Design review: a nanobody against ribosomal protein L23A

The target is 60S ribosomal protein L23A from Microsporidia: MDALKKNSGHSRNLVPKVPRNTPNDIILYALTTEKAARCMDQFNTLVFYVEKTSTKPEIKKAITELYGFKVKKVNTLINKHGKKAYVRFDEKDAALEIASRIGAI

The starting nanobody, numbered sequentially rather than by an antibody scheme, is: QVQLVESGGGLVQPGGSLRLSCAASGFTFTDSDDPVLGWFRQAPGQGLEAVAAIFVLINDIYYADSVKGRFTISRDNSKNTLYLQMNSLRAEDTAVYYCAAFIESLEDPYDQRDYWGQGTLVTVSS

Backbone model:
Amino acid sequence: MDALKKNSGHSRNLVPKVPRNTPNDIILYALTTEKAARCMDQFNTLVFYVEKTSTKPEIKKAITELYGFKVKKVNTLINKHGKKAYVRFDEKDAALEIASRIGAI
Amino acid sequence: QVQLVESGGGLVQPGGSLRLSCAASGFTFTDSDDPVLGWFRQAPGQGLEAVAAIFVLINDIYYADSVKGRFTISRDNSKNTLYLQMNSLRAEDTAVYYCAAFIESLEDPYDQRDYWGQGTLVTVSS
């Protein structure tokens, strides 16, 4: 436990608590804007805000664990509100099915 | 005032090609915007179907399965124009084709601006 004291003054995220990287620590919430709804319906894509340091593989794994659909690809961008993830699915209508389960539609 | 104007529709034989254009005026988008630019179509008696789209900020392209390998979406930023190159056309491609822009502000995701063109008719027939 002494490693934390060596980095006093510049220690961010070095607290020795094990990070809990459950899917819900990565996937924060789904967007339900009109554009996001169109993505669900027309592009088989869900749009989420995700934990800012998460990676595309981590997001892909988290979505698959949460909802059970194979993810085709994840694209991300960062804005002042956080990290926004576009999650496209392989299975037809997977985005709509998930959106229905989570009450986004 | 924002306008999207489609052109390039018409009558073409099966196996033929057309190139649709969508000229945009009266809007620009910045690094603070997250635009999706796309082509949609509606055949008689059917609902609206997404044909192809560009997710501009993430540089990703969507195609409907029915058009993959035959249609290509592209844009020319200098002319503020979106294109749809349609090759190997089939009778089932007959529809009114619409250009659309769906713009979400990155600063306020509830600031949404949706724009649609008036449509251009494509008829694929012998």
């Amino acid at each position: 436990m002494d490693a934390l004291k060596k980095n006093s003054g510049h220690s961010r995220n070095l607290v020795p608590k094990v990070p809990r990287n459950t899917p819900n620590d990565i996937i924060l919430y789904a967007l339900t804007t009109e554009k996001a709804a169109r993505c669900m319906d027309q592009f088989n894509t869900l749009v989420f805000y995700v934990e800012k340091t998460s990676t595309k593989p981590e997001i892909k794994k988290a979505i698959t664990e949460l909802y059970g659909f194979k993810v085709k690809k994840v694209n991300t961008l960062i804005n002042k509100h956080g990290k926004k993830a576009y999650v496209r699915f392989d299975e037809k209508d997977a985005a709509l099915e998930i959106a229905s389960r989570i009450g986004a539609i | 005032q924002v306008q999207l104007v489609e052109s390039g529709g018409g009558l073409v034989q099966p196996g033929g090609s057309l190139r649709l254009s969508c000229a945009a005026s009266g809007f620009t988008f910045t690094d603070s915007d997250d635009p999706v630019l796309g082509w949609f179509r509606q055949a008689p008696g059917q609902g609206l179907e997404a044909v192809a789209a560009i997710f501009v900020l993430i540089n990703d392209i969507y195609y409907a399965d029915s058009v993959k390998g035959r249609f290509t979406i592209s844009r020319d930023n200098s002319k503020n124009t979106l294109y749809l190159q349609m090759n190997s056309l089939r009778a089932e491609d007959t529809a009114v084709y619409y250009c659309a822009a769906f713009i979400e502000s990155l600063e306020d995701p509830y600031d949404q601006r949706d724009y649609w063109g008036q449509g251009t008719l494509v008829t694929v027939s012998s």

All structures and binding outcomes here are computed predictions, not measurements.

Trial 1 makes two edits to the binder, I58V in CDR2 and E107D in CDR3. I58 rests against the target's N75, L77 and Y86, while E107 lies along target K80 and forms a backbone hydrogen bond to H81. The pair comes out ahead of the starting design in the prediction and becomes the template, the design on which further edits are made. Both shorter residues keep those contacts, and D107 adds a salt bridge to target K80. That bridge may explain the gain, but neither edit is tested alone.

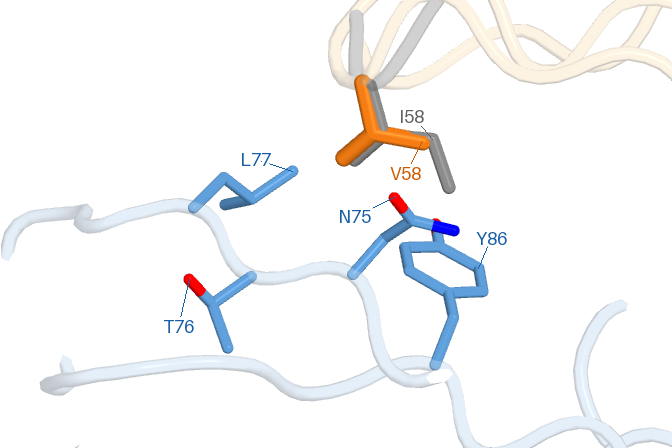
Binder edit I58V beside target N75, T76, L77 and Y86, with the old side chain in gray, the new one in orange and the target's residues in blue. The close-ups each come from a single predicted structure, whose polar contacts are dashed; a bond that most other predictions lack is treated as absent in the text.

Trial 2 combines V58E with Q112V in CDR3. V58 touches target N75, L77 and Y86, and Q112 hydrogen-bonds to the backbone of target K35. The variant underperforms the template by a wide margin in silico. It cannot be placed reliably on the target, so its contacts are unknown. A charge beside leucine and tyrosine side chains could be costly, as could the loss of glutamine's hydrogen bond.

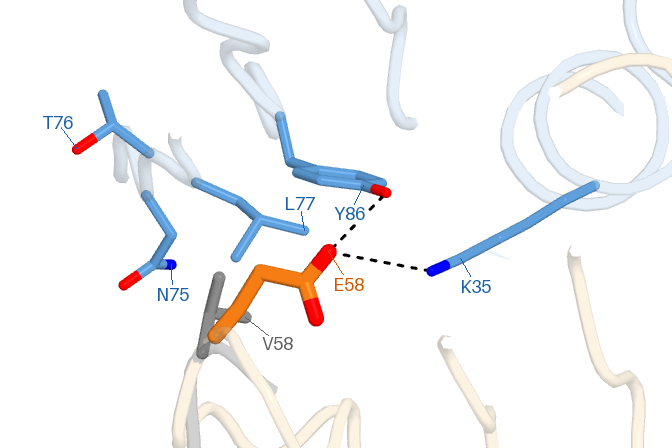
Binder edit V58E with target K35, N75, T76, L77 and Y86.

Trial 3 is Y62W in CDR2, where the tyrosine lies against target F43 and R88. This edit is predicted to stabilize the complex and joins the template. Tryptophan keeps the same partners, and the neighboring binder residue I61 gains a backbone hydrogen bond to target R88. The larger ring probably offers more surface to the phenyl and guanidinium groups, and may hold the arginine where the backbone can reach it.

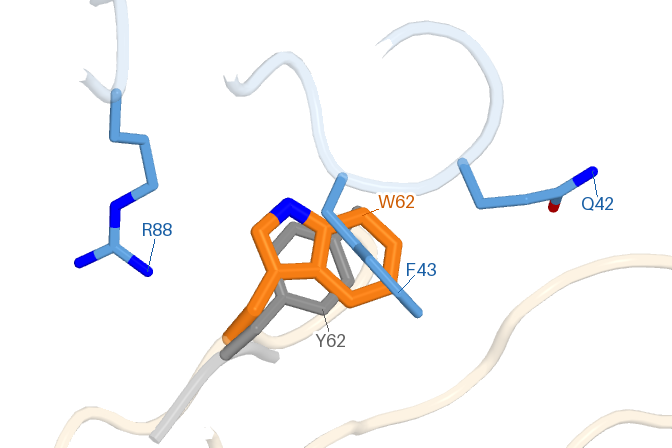
Binder edit Y62W next to target Q42, F43 and R88.

Trial 4 tests D34W in CDR1. The aspartate forms salt bridges with target K35 and K84, a hydrogen bond to Y86 and a backbone hydrogen bond to K35. The predicted effect is strongly negative, and D34 stays. No dependable binding arrangement emerges, plausibly because tryptophan cannot supply the negative charge that pairs with the lysines.

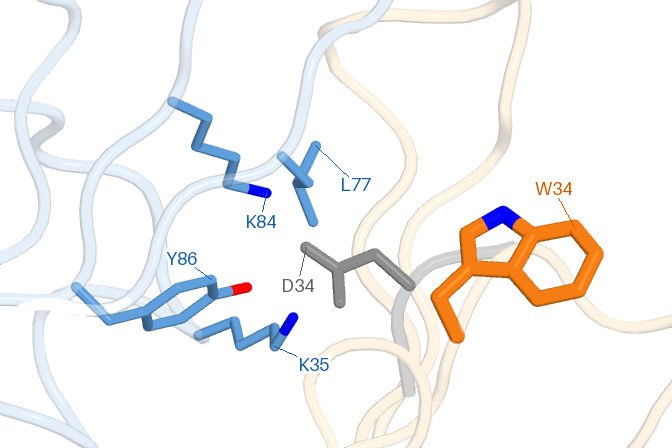
Binder edit D34W, laid onto the template's pose, with target K35, L77, K84 and Y86.

Trial 5, Q112S, shortens the glutamine that hydrogen-bonds to the backbone of target K35. It comes out about level in the prediction, and the template keeps Q112. Serine loses that bond and only grazes target E34. The bond therefore seems dispensable, which points toward V58E as the larger problem in trial 2, although valine at binder position 112 need not behave like serine.

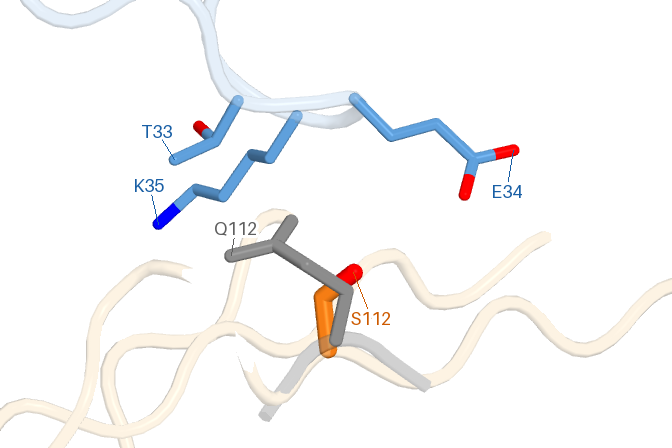
Binder edit Q112S near target T33, E34 and K35.

Trial 6 pairs I61V in CDR2 with F102H in CDR3. I61 makes a backbone hydrogen bond to target R88, and F102 leans on target R38. Together the edits are expected to hurt badly, and neither is kept. The modelled complex is too uncertain to read contacts from. Valine could in principle make the same backbone bond, so the smaller, more polar histidine ring is the likelier cause, but the trial does not separate them.

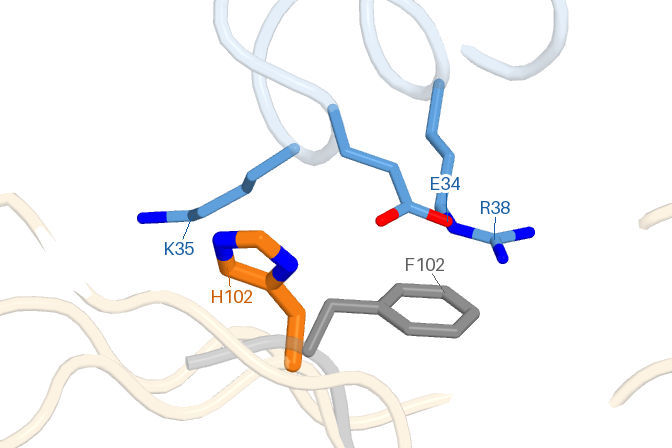
Binder edit F102H, overlaid on the template's pose, with target E34, K35 and R38.

Trial 7 makes D114E in CDR3. The aspartate forms a salt bridge with target R38 but also sits close to the like charge of target E34. The edit outperforms the template in silico and is carried forward. Glutamate keeps the bridge, and the close approach to target E34 disappears. Its extra methylene apparently lets the carboxylate reach the arginine from a position with less repulsion.

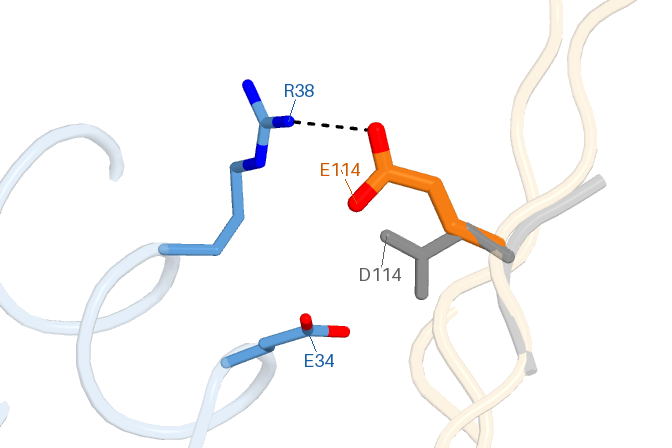
Binder edit D114E with target E34 and R38.

Trial 8 is A53R in CDR2, where the alanine's methyl group meets target F43. The edit is predicted to destabilize the complex severely and is dropped. The variant finds no reliable placement. A likely reason is that the space against the target's ring fits a small nonpolar group and cannot take a long, charged one.

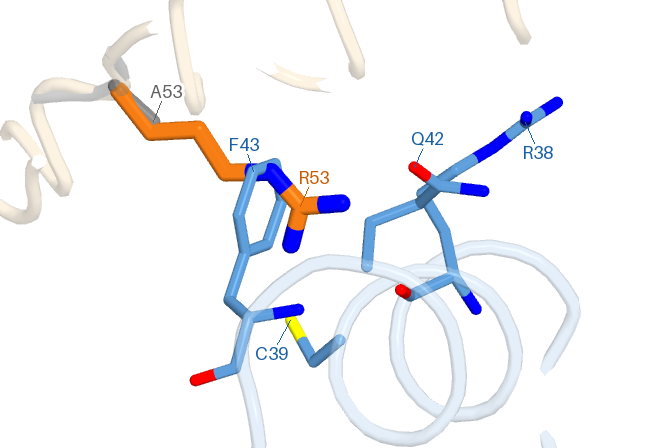
Binder edit A53R, laid onto the template's pose, with target R38, C39, Q42 and F43.

Trial 9 introduces F55H in CDR2, at a phenylalanine that contacts target C39, F43 and Y86. It comes out far behind in the prediction, so F55 remains. There is no trustworthy structure to inspect, but these target residues form a largely hydrophobic patch. Histidine would probably cover less of it while burying nitrogens that need hydrogen-bond partners.

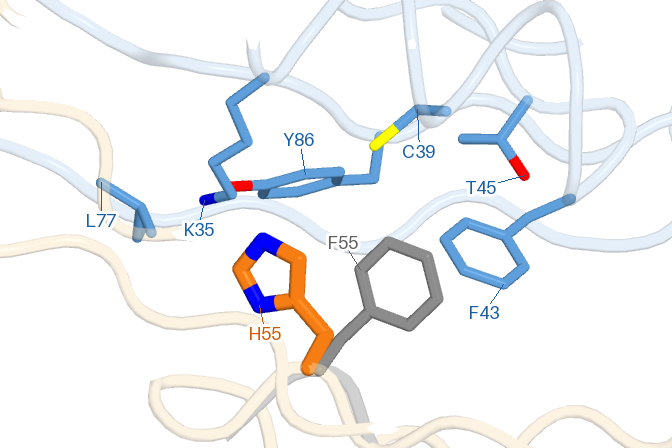
Binder edit F55H, overlaid on the template's pose, among target residues including C39, F43 and Y86.

Trial 10 returns to the alanine facing target F43 with A53M. The predicted effect is large and negative, and the template is unchanged. Again the binder's position is uncertain. Since methionine is uncharged and hydrophobic, arginine's charge is unlikely to be the whole explanation for trial 8. Lack of room fits both results.

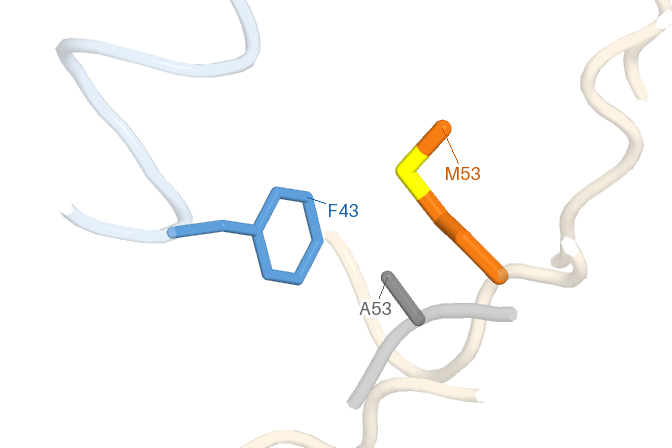
Binder edit A53M beside target F43.

Trial 11 tries D34Q, putting an amide in place of the carboxylate that engages target K35, K84 and Y86. This variant greatly underperforms in silico and is set aside. It yields no credible bound structure. Glutamine can still form hydrogen bonds but is neutral and longer, which suggests that polarity alone is not enough here.

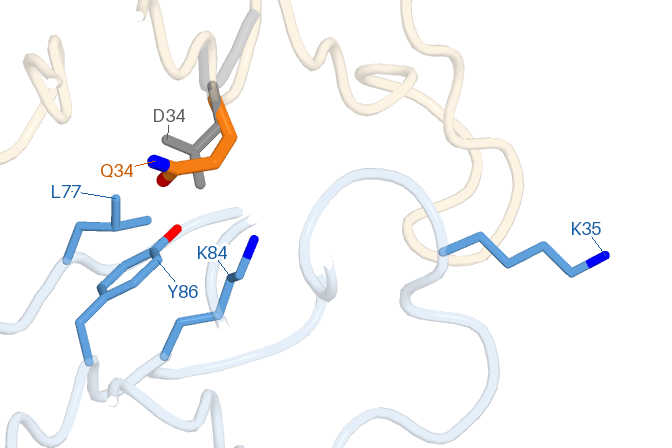
Binder edit D34Q with target K35, L77, K84 and Y86.

Trial 12, D34L, replaces the same partner of target K35, K84 and Y86 with a nonpolar side chain that branches at the same point. It is expected to hurt severely and is not adopted. No settled placement is found. Leucine roughly mimics aspartate's shape, so the missing charge and hydrogen bonding are a better explanation than bulk.

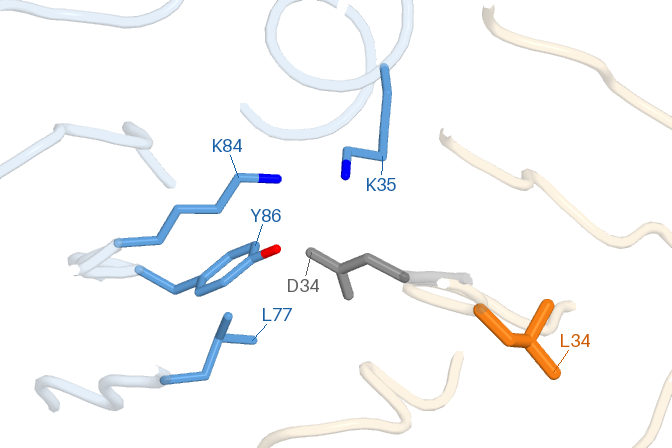
Binder edit D34L near target K35, L77, K84 and Y86.

Trial 13 combines V36T in CDR1 with D107G. V36 touches target K35 and F43. D107 lies against target K80, without a salt bridge in the current template, and makes a backbone hydrogen bond to H81. The pair comes out behind in the prediction and is not kept. T36 hydrogen-bonds to target K35 but gives up valine's nonpolar contacts, while G107 keeps only the backbone bond. Elsewhere, binder A50 gains a backbone hydrogen bond to target Q42, and binder F102 and P109 reach target K35 and H81, respectively. Binder V58 loses contact with target Y86, and binder E104 no longer rests on target T33 and K35. The lost packing may outweigh the gains, and either edit could be responsible.

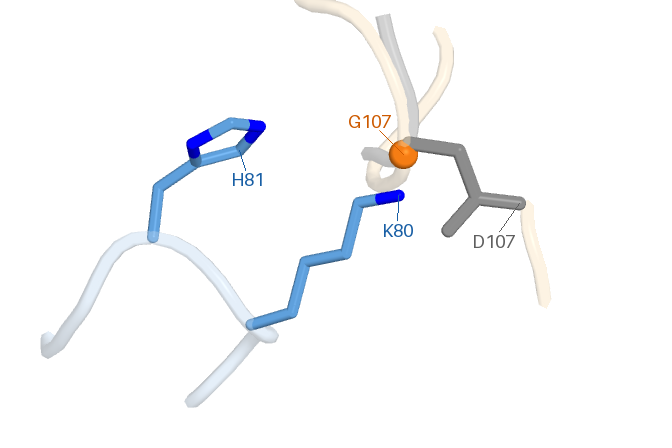
Binder edit D107G beside target K80 and H81.

Trial 14 is P35V in CDR1, at a proline that only brushes target K35. The edit is predicted to destabilize the complex, and the proline stays. Valine's contact is just as light, but its surroundings change. Binder D34 loses its backbone hydrogen bond to target K35, binder E104 loses its hydrogen bond to target T33, and binder V58 parts from target Y86. New contacts from binder D34, W62 and F102 do not appear to compensate. Proline restricts the backbone, so its role may be to shape the loop that presents D34.

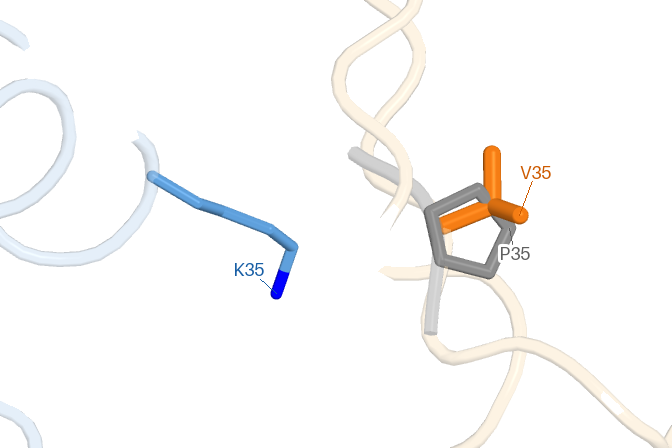
Binder edit P35V with target K35.

Trial 15 joins L57M in CDR2 with F102G. L57 contacts target L77, and F102 contacts target R38. The predicted effect is strongly negative, and both edits are discarded. M57 still meets target L77, whereas G102 leaves target R38 and only skims K35. Binder V36 loses target F43 and binder E104 loses target T33, although binder W62 and Y110 pick up contacts with target Q42 and T33, respectively. Removing the ring looks like the more disruptive change, but methionine may contribute.

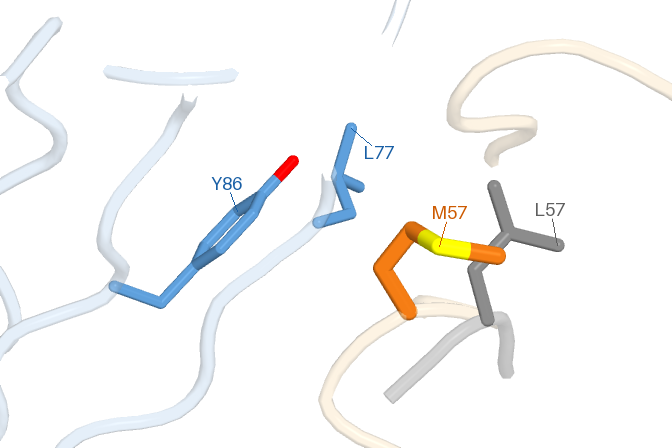
Binder edit L57M next to target L77 and Y86.

Trial 16 changes only the ring that lies against target R38, with F102L. The variant falls far behind the template in the prediction, and F102 is retained. Leucine touches target K35 and R38, and new contacts appear elsewhere, including a salt bridge from binder E104 to target K35. As in trial 15, however, binder V36 loses target F43 and binder E104 loses target T33. Leucine's own contacts do not explain so large a drop. The flat ring may suit the arginine better and also support the neighboring binder loops.

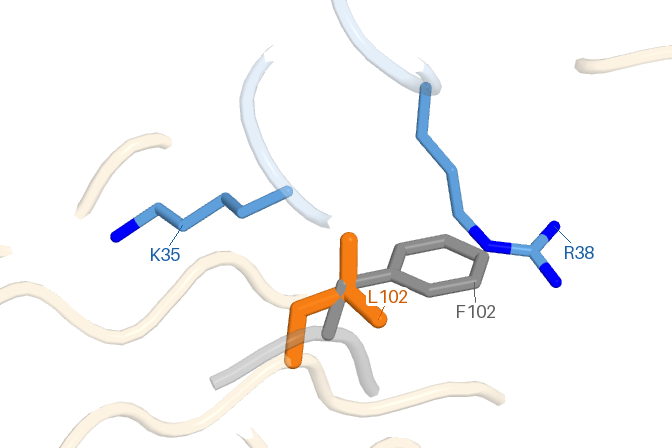
Binder edit F102L with target K35 and R38.

Trial 17 makes A53D and F102Y, at the binder residues touching target F43 and R38, respectively. The combination is expected to hurt greatly and is not carried forward. Its bound position is unresolved. Aspartate is larger than alanine as well as charged, so it could account for the result given the other edits at position 53. Whether tyrosine alone is tolerated at position 102 remains open.

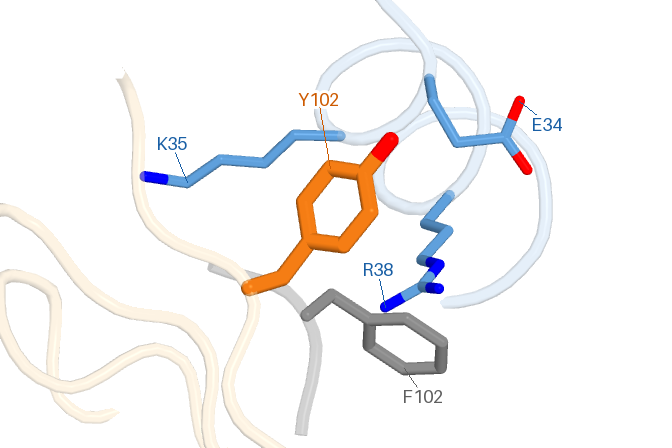
Binder edit F102Y near target E34, K35 and R38.

Trial 18, D34A, trims away the carboxylate that pairs with target K35 and K84 and hydrogen-bonds to Y86. It underperforms heavily in silico, leaving the template as it is. Alanine makes only faint contact with target K84 and Y86. Binder E104 also loses target T33 and binder L106 loses target N79, while binder P109 gains target H81. With small, large, polar and nonpolar replacements all faring poorly, the common cause is most likely the missing carboxylate.

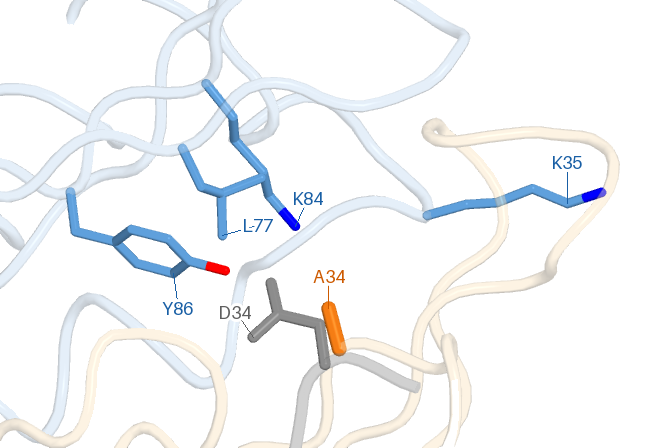
Binder edit D34A with target K35, L77, K84 and Y86.

The best design overall is the template from trial 7, carrying I58V, Y62W, E107D and D114E. It comes out far ahead of the starting nanobody in the prediction, with a confidently modelled interface. Its sequence is: QVQLVESGGGLVQPGGSLRLSCAASGFTFTDSDDPVLGWFRQAPGQGLEAVAAIFVLVNDIWYADSVKGRFTISRDNSKNTLYLQMNSLRAEDTAVYYCAAFIESLDDPYDQREYWGQGTLVTVSS

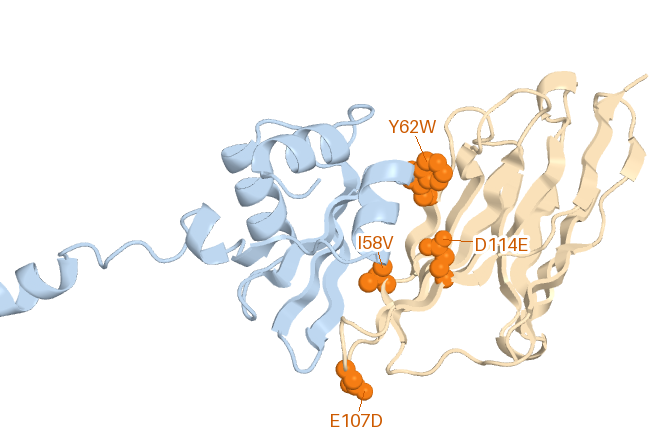
The whole final complex, with the target in pale blue, the binder in pale orange and the side chains that differ from the start as orange spheres.

The predictions favor a binder that covers the target's C39, F43, L77 and Y86 with closely fitting nonpolar side chains. On the binder, that means phenylalanine at 55, a small alanine at 53 and tryptophan rather than tyrosine at 62, against target F43 and R88. Binder V36, F40, L57 and V58 complete this surface, though none is tested alone. Binder position 102 favors phenylalanine against target R38, and P35 is worth keeping despite its slight contact.

Around that patch, the predictions favor well-placed acids facing the target's basic residues. Binder D34, paired with target K35 and K84, tolerates none of the replacements tried. Glutamate is preferred at binder position 114, where it reaches target R38 while staying clear of target E34. Binder D60 also bridges to target K73 and R88, and binder E104 to target K84, though their importance is untested. Binder D107 is supported only together with V58, and position 112 accepts serine with little predicted change. The changes to avoid on the binder are removing the charge at 34, adding bulk at 53, putting a polar ring at 55, giving up the phenyl ring at 102 and, less certainly, placing a charge at 58.